Amino acid substitutions in a minibinder against archease

The target is archease from an Elusimicrobiota bacterium.

Target sequence: MKRFEVVEHTADVGILVYGKNLPELFENAPFGMFSILVEDLLEKVKPLEKIEIQVDGVDFESLLVNFLNELVFLFSARKMLFVDFKVLSLEKYFVKAEVFGEKIDPTRHKLNFEIKSATYHNLKIEKVDDTWRCQIIFDV

Starting binder sequence: MTEREKEMEKFFKKFVAYAKEKGVDIEKYIENIKMSKLNFMHAAFYFYKRFKKEGGDGLESVYKHFIQ

The predicted pose of the binder on its target:
Amino acid sequence: MKRFEVVEHTADVGILVYGKNLPELFENAPFGMFSILVEDLLEKVKPLEKIEIQVDGVDFESLLVNFLNELVFLFSARKMLFVDFKVLSLEKYFVKAEVFGEKIDPTRHKLNFEIKSATYHNLKIEKVDDTWRCQIIFDV
Amino acid sequence: MTEREKEMEKFFKKFVAYAKEKGVDIEKYIENIKMSKLNFMHAAFYFYKRFKKEGGDGLESVYKHFIQ
Repeated sequence: MKRFEVVEHTADVGILVYGKNLPELFENAPFGMFSILVEDLLEKVKPLEKIEIQVDGVDFESLLVNFLNELVFLFSARKMLFVDFKVLSLEKYFVKAEVFGEKIDPTRHKLNFEIKSATYHNLKIEKVDDTWRCQIIFDV
Repeated sequence: MTEREKEMEKFFKKFVAYAKEKGVDIEKYIENIKMSKLNFMHAAFYFYKRFKKEGGDGLESVYKHFIQ
């Protein structure tokens, strides 16, 4: 099953994310985000460091946005890239995850653009034909 | 209004004032990037609290993150 696909928008960059369940959707969302940020993500970024993430929200949409924006924070403030994402628990409305990656190395990593945040623009987590999905638009 | 929403609005008023001192009209900035004011407030507030948790100046850090 496809984890995500790129959605063309006028001035914005976005992805359509899929999952068999909500934990998988929460794993595939950051995978999609870093896949569009970094050229050849799976080939170029190594899972050398593990960081534990815990965030909450007031609904699943805000939980997902907060989860993605924690990763954007780690990218921008700690200069980290991530390639693998394991949701350990997902509740209403709390996520605990382990994310794996490394420090940005300009000699090995090519960034397509800078992501400032994940946004709420048209964000709706929904189940369609036994598949969870949502569209995520990024502020770049 | 919840306590979190009150805190977010208090933050945003301070951020608008901070940006104005730097010569930036935040409402106009938000219009130019075609984002809803509410969506921007939520994102900026998340980063504000996150930068403060790291020990930095929250307003300056959010300004640099989004505006610069």

All structures and binding outcomes here are computer predictions, not laboratory measurements.

The first mutant combines Y46H, F51I and H65D. In the starting binder, Tyr46 on helix 3 lies against the target's Asn66, Asn69 and Glu70, hydrogen-bonding to the last. Binder Phe51 rests on target Phe73, and His65 on helix 4 touches target Lys116 and hydrogen-bonds to its backbone. Computed binding goes down sharply, and the starting design remains the parent sequence. No reliable complex emerges. Shrinking two aromatic side chains may remove too much contact surface, but none of the three substitutions can be blamed individually.

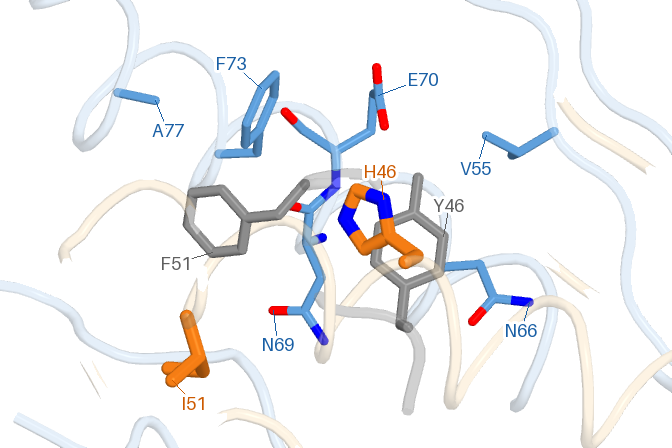
Y46H and F51I, with old side chains in gray, new ones in orange and target residues, including Asn66, Asn69, Glu70 and Phe73, in blue. These views use one predicted model apiece and draw its polar contacts as dashes; the discussion ignores those that don't recur across predictions.

The next mutant, F51Y, adds a hydroxyl to the binder ring that meets target Phe73. Predicted affinity hardly moves, so the parent sequence stays. Tyr51 keeps the contact, while the binder's His65 no longer nestles against target Lys116. Retaining the aromatic ring probably makes this an easy exchange.

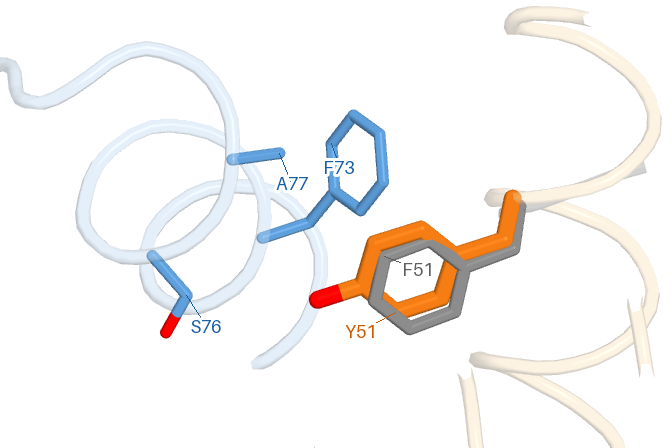
F51Y beside target Phe73, Ser76 and Ala77.

R4M, R50G and E54Q come together. Binder Arg4, on helix 1, only grazes target Asn66. On helix 3, Arg50 and Glu54 both lean on target Phe73 and form salt bridges, Arg50 with target Glu70 and Glu54 with target Arg78, although Arg50 also sits near the like charge of Arg78. The combination is expected to hurt badly and is dropped. Met4 makes no lasting contact, Gly50 scarcely reaches Phe73, and Gln54 retains only the Phe73 contact. Binder Met35 newly touches target Thr119. The loss of both salt bridges is a plausible cause, as is placing flexible glycine in a helix.

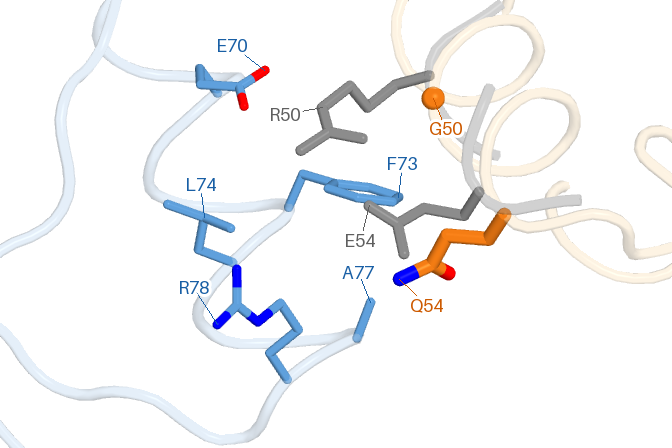
R50G and E54Q, with target Glu70, Phe73 and Arg78.

Another mutant carries Y29W, M35R and A43V. Binder Tyr29 on helix 2 brushes target Lys116, Met35 in a loop rests against target Asp139, and Ala43 on helix 3 just reaches target Ser117. Computed binding goes up, and this mutant becomes the parent sequence. Arg35 forms salt bridges with target Asp12 and Asp139 and lies along Thr119. Val43 meets target Tyr120, binder Phe47 gains a contact with Ser117, and Trp29 has no stable contact with the target. Both the charge pairing and the larger nonpolar side chain at 43 make chemical sense, but this mutant cannot separate their effects.

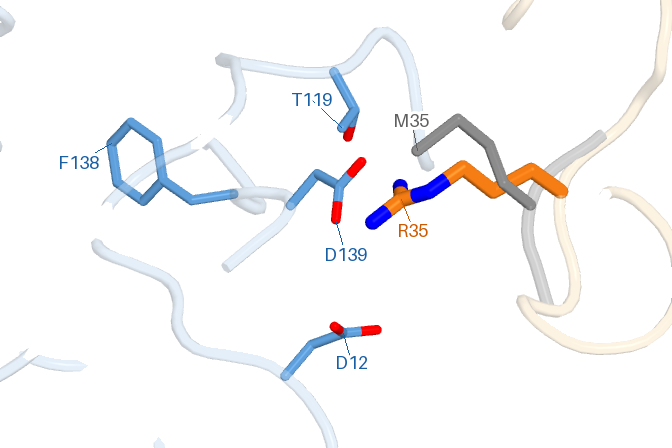
M35R among target Asp12, Thr119, Phe138 and Asp139.

R35M reverses one of those substitutions, removing the binder arginine that pairs with target Asp12 and Asp139. Binding is predicted to stay about the same, and the parent sequence keeps Arg35. Methionine still touches Thr119 and Asp139, without the salt bridges. The earlier gain therefore probably owes more to Val43, Trp29 or both. Exposed salt bridges often add little, because charged groups must give up water to form them.

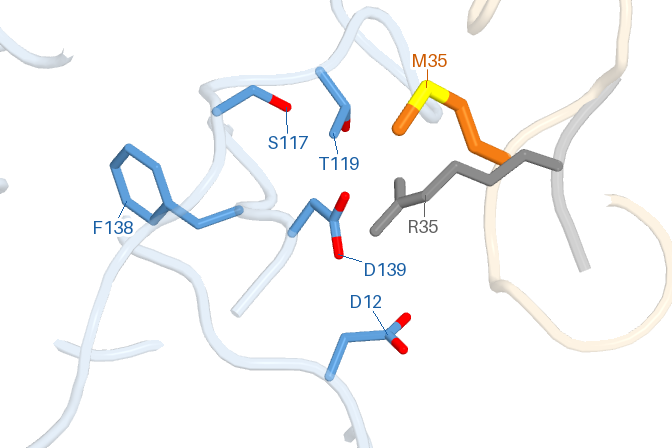
R35M near target Asp12, Thr119 and Asp139.

R50Y replaces the binder arginine that lies across target Phe73 and pairs with Glu70. This substitution is expected to reduce affinity greatly and is not kept. The model finds no dependable binding arrangement. Tyrosine would remove the repulsion from target Arg78, but it cannot form the salt bridge, and its rigid ring may fit poorly where a flexible chain lay.

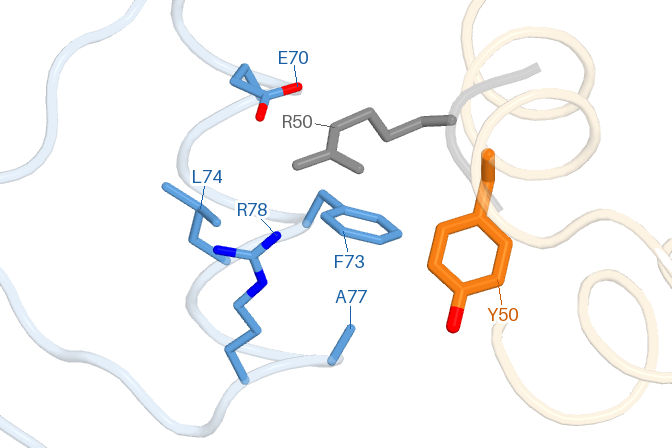
R50Y laid onto the parent's pose, with target Glu70, Phe73 and Arg78.

V43I, R50Q and E54F all fall on binder helix 3. Val43 touches target Tyr120, while Arg50 and Glu54 flank target Phe73 and pair with Glu70 and Arg78, respectively. Computed binding drops steeply, leaving the parent sequence in place. The binder's position on the target becomes uncertain. Losing Arg50 again is a likely contributor, though added bulk at 43 or 54 could also interfere.

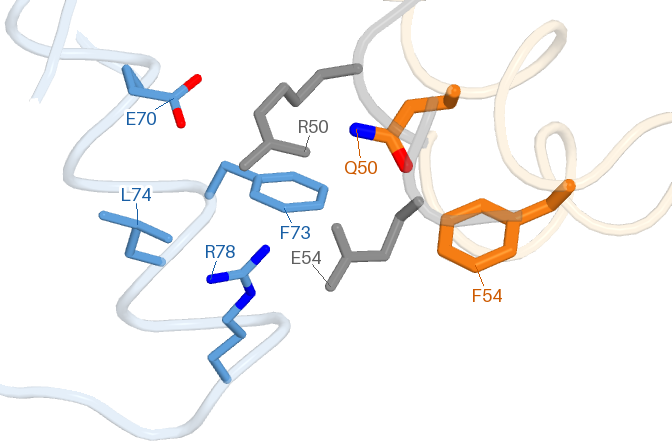
R50Q and E54F overlaid on the parent's pose, near target Glu70, Phe73 and Arg78.

With F51L, the binder phenylalanine resting on target Phe73 becomes leucine. The substitution is expected to hurt severely and is discarded. No trustworthy complex is predicted. Since tyrosine is tolerated here and leucine is not, hydrophobicity alone seems insufficient, and the position probably needs the flat face and reach of an aromatic ring.

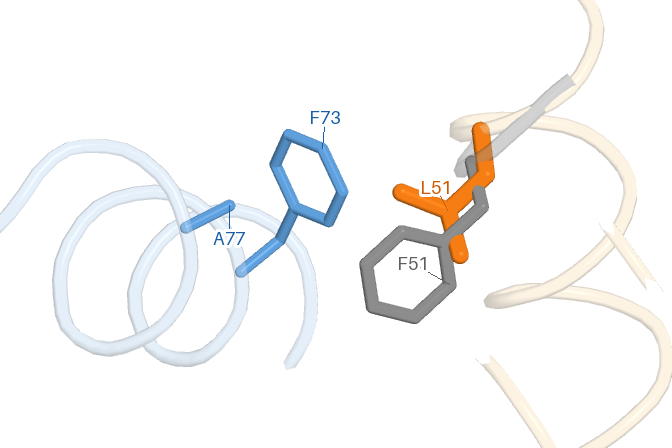
F51L placed on the parent's pose, beside target Phe73 and Ala77.

The next mutant joins R35E, F47N and E54P. Binder Arg35 pairs with target Asp12 and Asp139, Phe47 on helix 3 spans target Asn69, Val72, Phe73 and Ser117, and Glu54 touches Phe73 and pairs with Arg78. Predicted affinity falls a long way, and the parent sequence is unchanged. The model cannot place this binder with confidence. Each substitution could contribute: glutamate brings negative charge toward two aspartates, asparagine replaces a broad nonpolar surface with a small polar one, and proline disrupts helical hydrogen bonding.

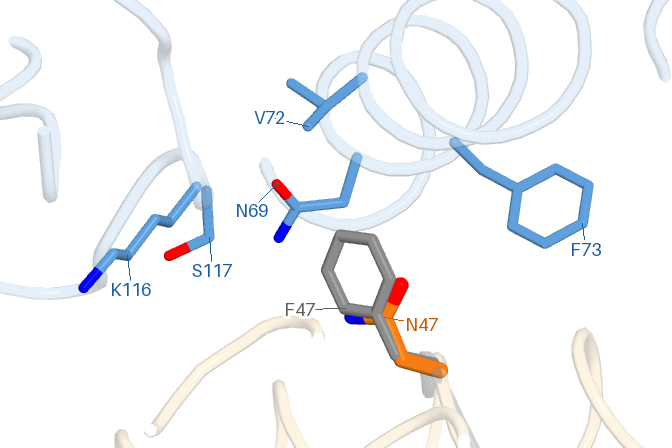
F47N superimposed on the parent's pose, with target Asn69, Val72, Phe73 and Ser117.

N39Q lengthens by one methylene a side chain on binder helix 3 that touches target Tyr120. It is expected to enhance affinity, and Gln39 is carried into the new parent sequence. The partner is still Tyr120, so the contacts alone do not explain the gain. The longer side chain may settle better against the ring, and glutamine generally suits a helix better than asparagine does.

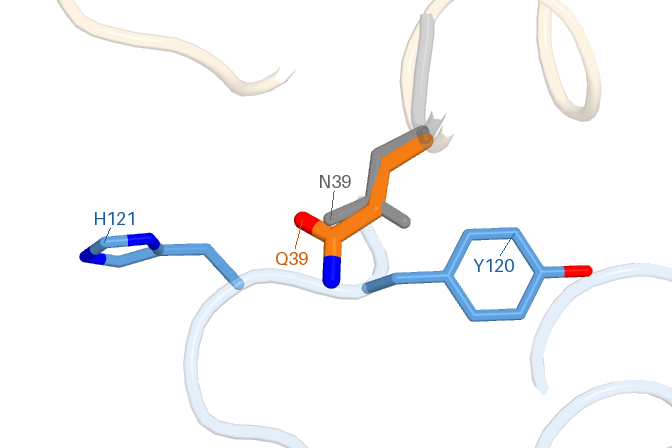
N39Q next to target Tyr120 and His121.

I33R, Q39T and R50I are made together. Binder Ile33 on helix 2 skims target Asp139, Gln39 meets target Tyr120, and Arg50 contacts target Phe73 and pairs with Glu70. Computed binding goes down substantially, so none is retained. Arg33 lands near the like charge of target Lys116, Thr39 still touches Tyr120, and Ile50 keeps Phe73 but loses Glu70. Binder Tyr46 also stops resting against Glu70 and gains a hydrogen bond to the backbone of target Asn66. A looser hold on Glu70 and the new repulsion may both matter.

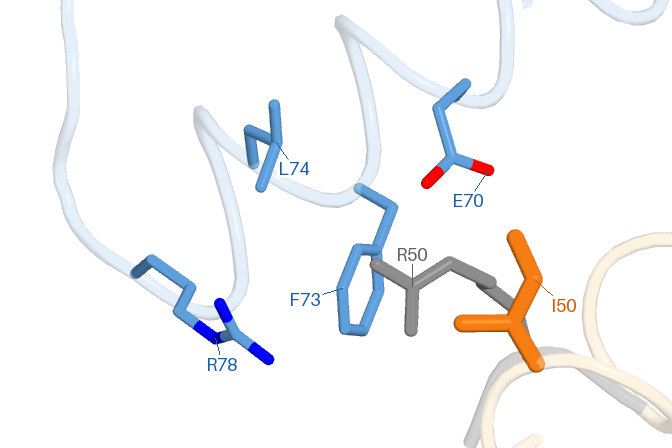
R50I with target Glu70, Phe73, Leu74 and Arg78.

Next come E9I, F51Y and F66L. Binder Glu9 on helix 1 has no persistent target contact, and Phe51 meets target Phe73. Binder Phe66, on helix 4, lies against target Lys116 and Ser117, with a hydrogen bond from its backbone to Lys116. The set is expected to reduce affinity markedly and is set aside. It yields no reliable bound structure. F51Y alone was tolerated in the starting design, which points toward E9I, F66L or an effect of the combination.

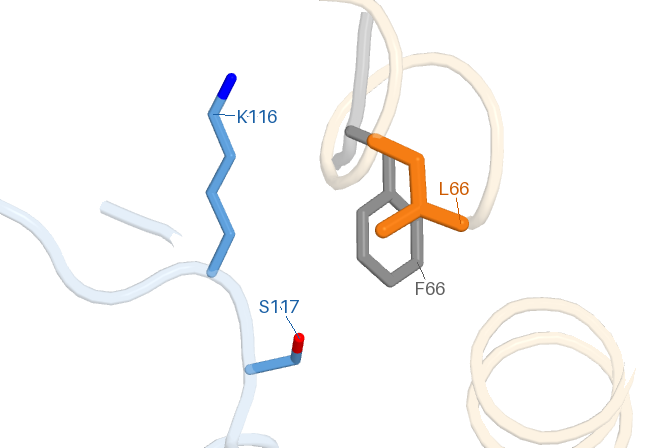
F66L laid onto the parent's pose, beside target Lys116 and Ser117.

H42M alters a histidine on binder helix 3 that sits against target Tyr120. The prediction is essentially unchanged, and the parent sequence keeps His42. Methionine maintains the contact, suggesting that the histidine ring is not required. Elsewhere, binder Arg4 gains a salt bridge with target Asp56 and binder His65 a hydrogen bond to target Ser76, with no net computed benefit.

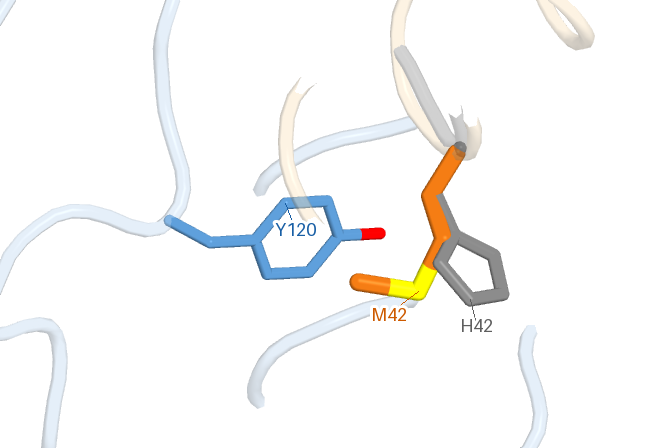
H42M against target Tyr120.

R35K, Y46R and F51R make up the following mutant. Binder Arg35 pairs with target Asp12 and Asp139, Tyr46 covers target Asn66 and Asn69 and hydrogen-bonds to Glu70, and Phe51 contacts target Phe73. These substitutions are expected to hurt considerably and are not adopted. The predicted complex is too uncertain to read contacts from. Lysine preserves the charge at a position that tolerated even methionine, so the likelier cause is exchanging two aromatic rings for arginines, which also crowds positive charge around binder Arg50.

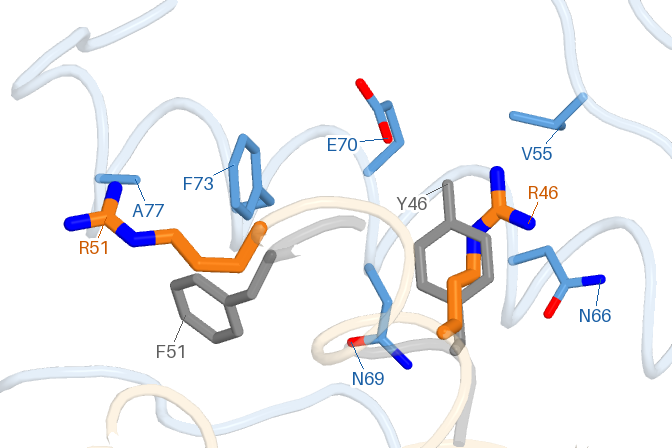
Y46R and F51R, with target Asn66, Asn69, Glu70 and Phe73.

Another mutant combines H42K, E54L and F66L. Binder His42 touches target Tyr120, Glu54 touches target Phe73 and pairs with Arg78, and Phe66 contacts target Lys116 and Ser117. Computed binding holds roughly level, and the parent sequence stays. Lys42 keeps Tyr120, Leu54 keeps Phe73 without the salt bridge, and Leu66 still touches Lys116 but loses Ser117 and the backbone hydrogen bond. Binder His65 gains a hydrogen bond to target Ser76, and Arg50 is no longer close to Arg78. Gains may offset losses, but neither the Glu54 salt bridge nor the Phe66 ring appears indispensable. F66L by itself thus seems unlikely to explain the drop seen alongside E9I and F51Y.

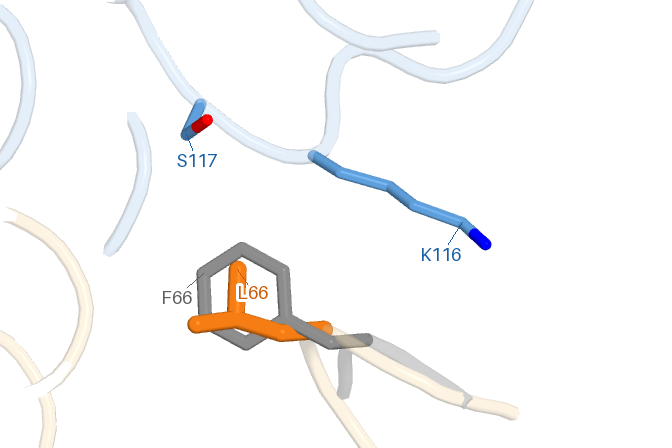
F66L next to target Lys116 and Ser117.

H42K is then made alone, at the binder histidine bordering target Tyr120. It is expected neither to help nor to hurt, and is not carried forward. Lys42 preserves the contact, and binder Arg4 again pairs with target Asp56. Histidine, methionine and lysine all serve here, probably because each can lay some nonpolar surface against the ring.

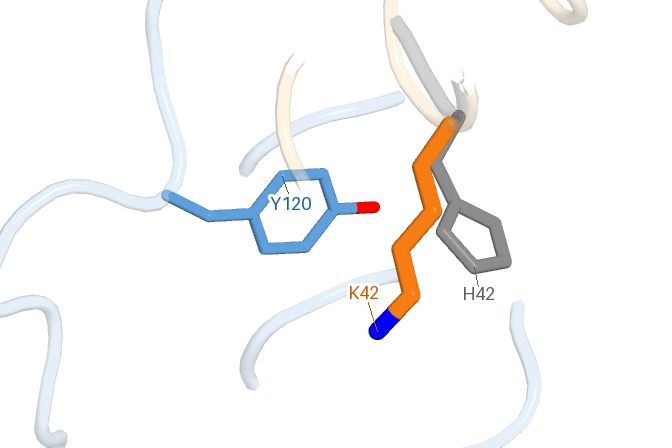
H42K beside target Tyr120.

F51Y returns as a single substitution in the current parent sequence, where binder Phe51 still meets target Phe73. Computed binding shows no clear change, so phenylalanine stays. As before, Tyr51 holds the contact while binder His65 eases away from target Lys116. The hydroxyl seems to be accommodated without adding anything useful.

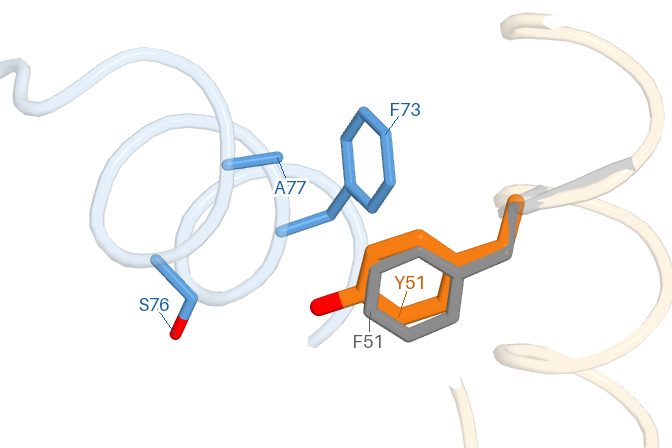
F51Y with target Phe73, Ser76 and Ala77.

K34G removes the side chain of a binder loop residue that has no regular contact with the target. Predicted affinity remains about where it was, and the parent sequence keeps Lys34. Gly34 makes only a glancing contact with target His121. The lysine probably contributes little to the interface, and loops accept glycine more readily than helices do.

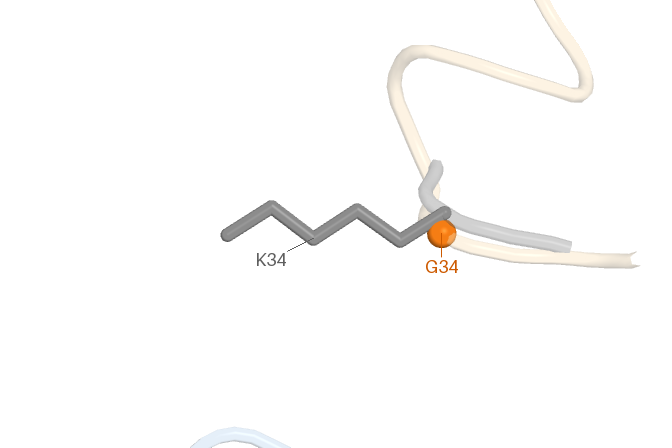
K34G, with no target residue close enough to be drawn.

The best design overall is the parent sequence carrying Y29W, M35R, N39Q and A43V. Its computed binding is far better than that of the starting design, and its interface is modelled with confidence.

Final binder sequence: MTEREKEMEKFFKKFVAYAKEKGVDIEKWIENIKRSKLQFMHVAFYFYKRFKKEGGDGLESVYKHFIQ

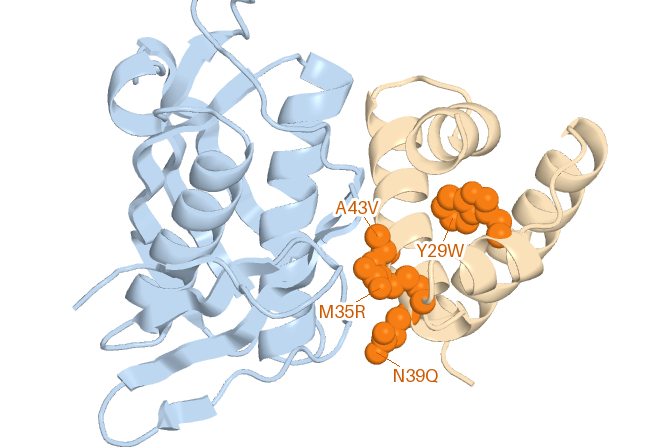
The whole final complex, with the target in pale blue, the binder in pale orange and side chains that differ from the start as orange spheres.

The predictions favor a binder whose helix 3 covers the target helix bearing Asn69, Glu70 and Phe73. Binder position 51 needs an aromatic ring against Phe73, either phenylalanine or tyrosine. Arginine is favored at 50, where it can touch Phe73 and pair with Glu70, and every mutant lacking it is predicted to bind far worse. Tyr46 and Phe47 are also best kept, although they were only replaced alongside other substitutions.

Around target Tyr120, the predictions favor glutamine over asparagine at binder position 39. Valine is a reasonable choice at 43, though its benefit was never separated from that of Trp29. Position 42 accepts histidine, methionine or lysine, and position 35, facing target Asp12 and Asp139, accepts arginine or methionine. Binder His65 and Phe66 hold target Lys116, and Glu54 pairs with target Arg78, but leucines at 54 and 66 are tolerated together with Lys42.

The main things the predictions advise against are removing Arg50 and replacing the aromatic residues of helix 3 with smaller or charged ones. On chemical grounds, it is also prudent to avoid proline or glycine in that helix, negative charge facing the target's Asp12 and Asp139, and positive charge beside its Lys116.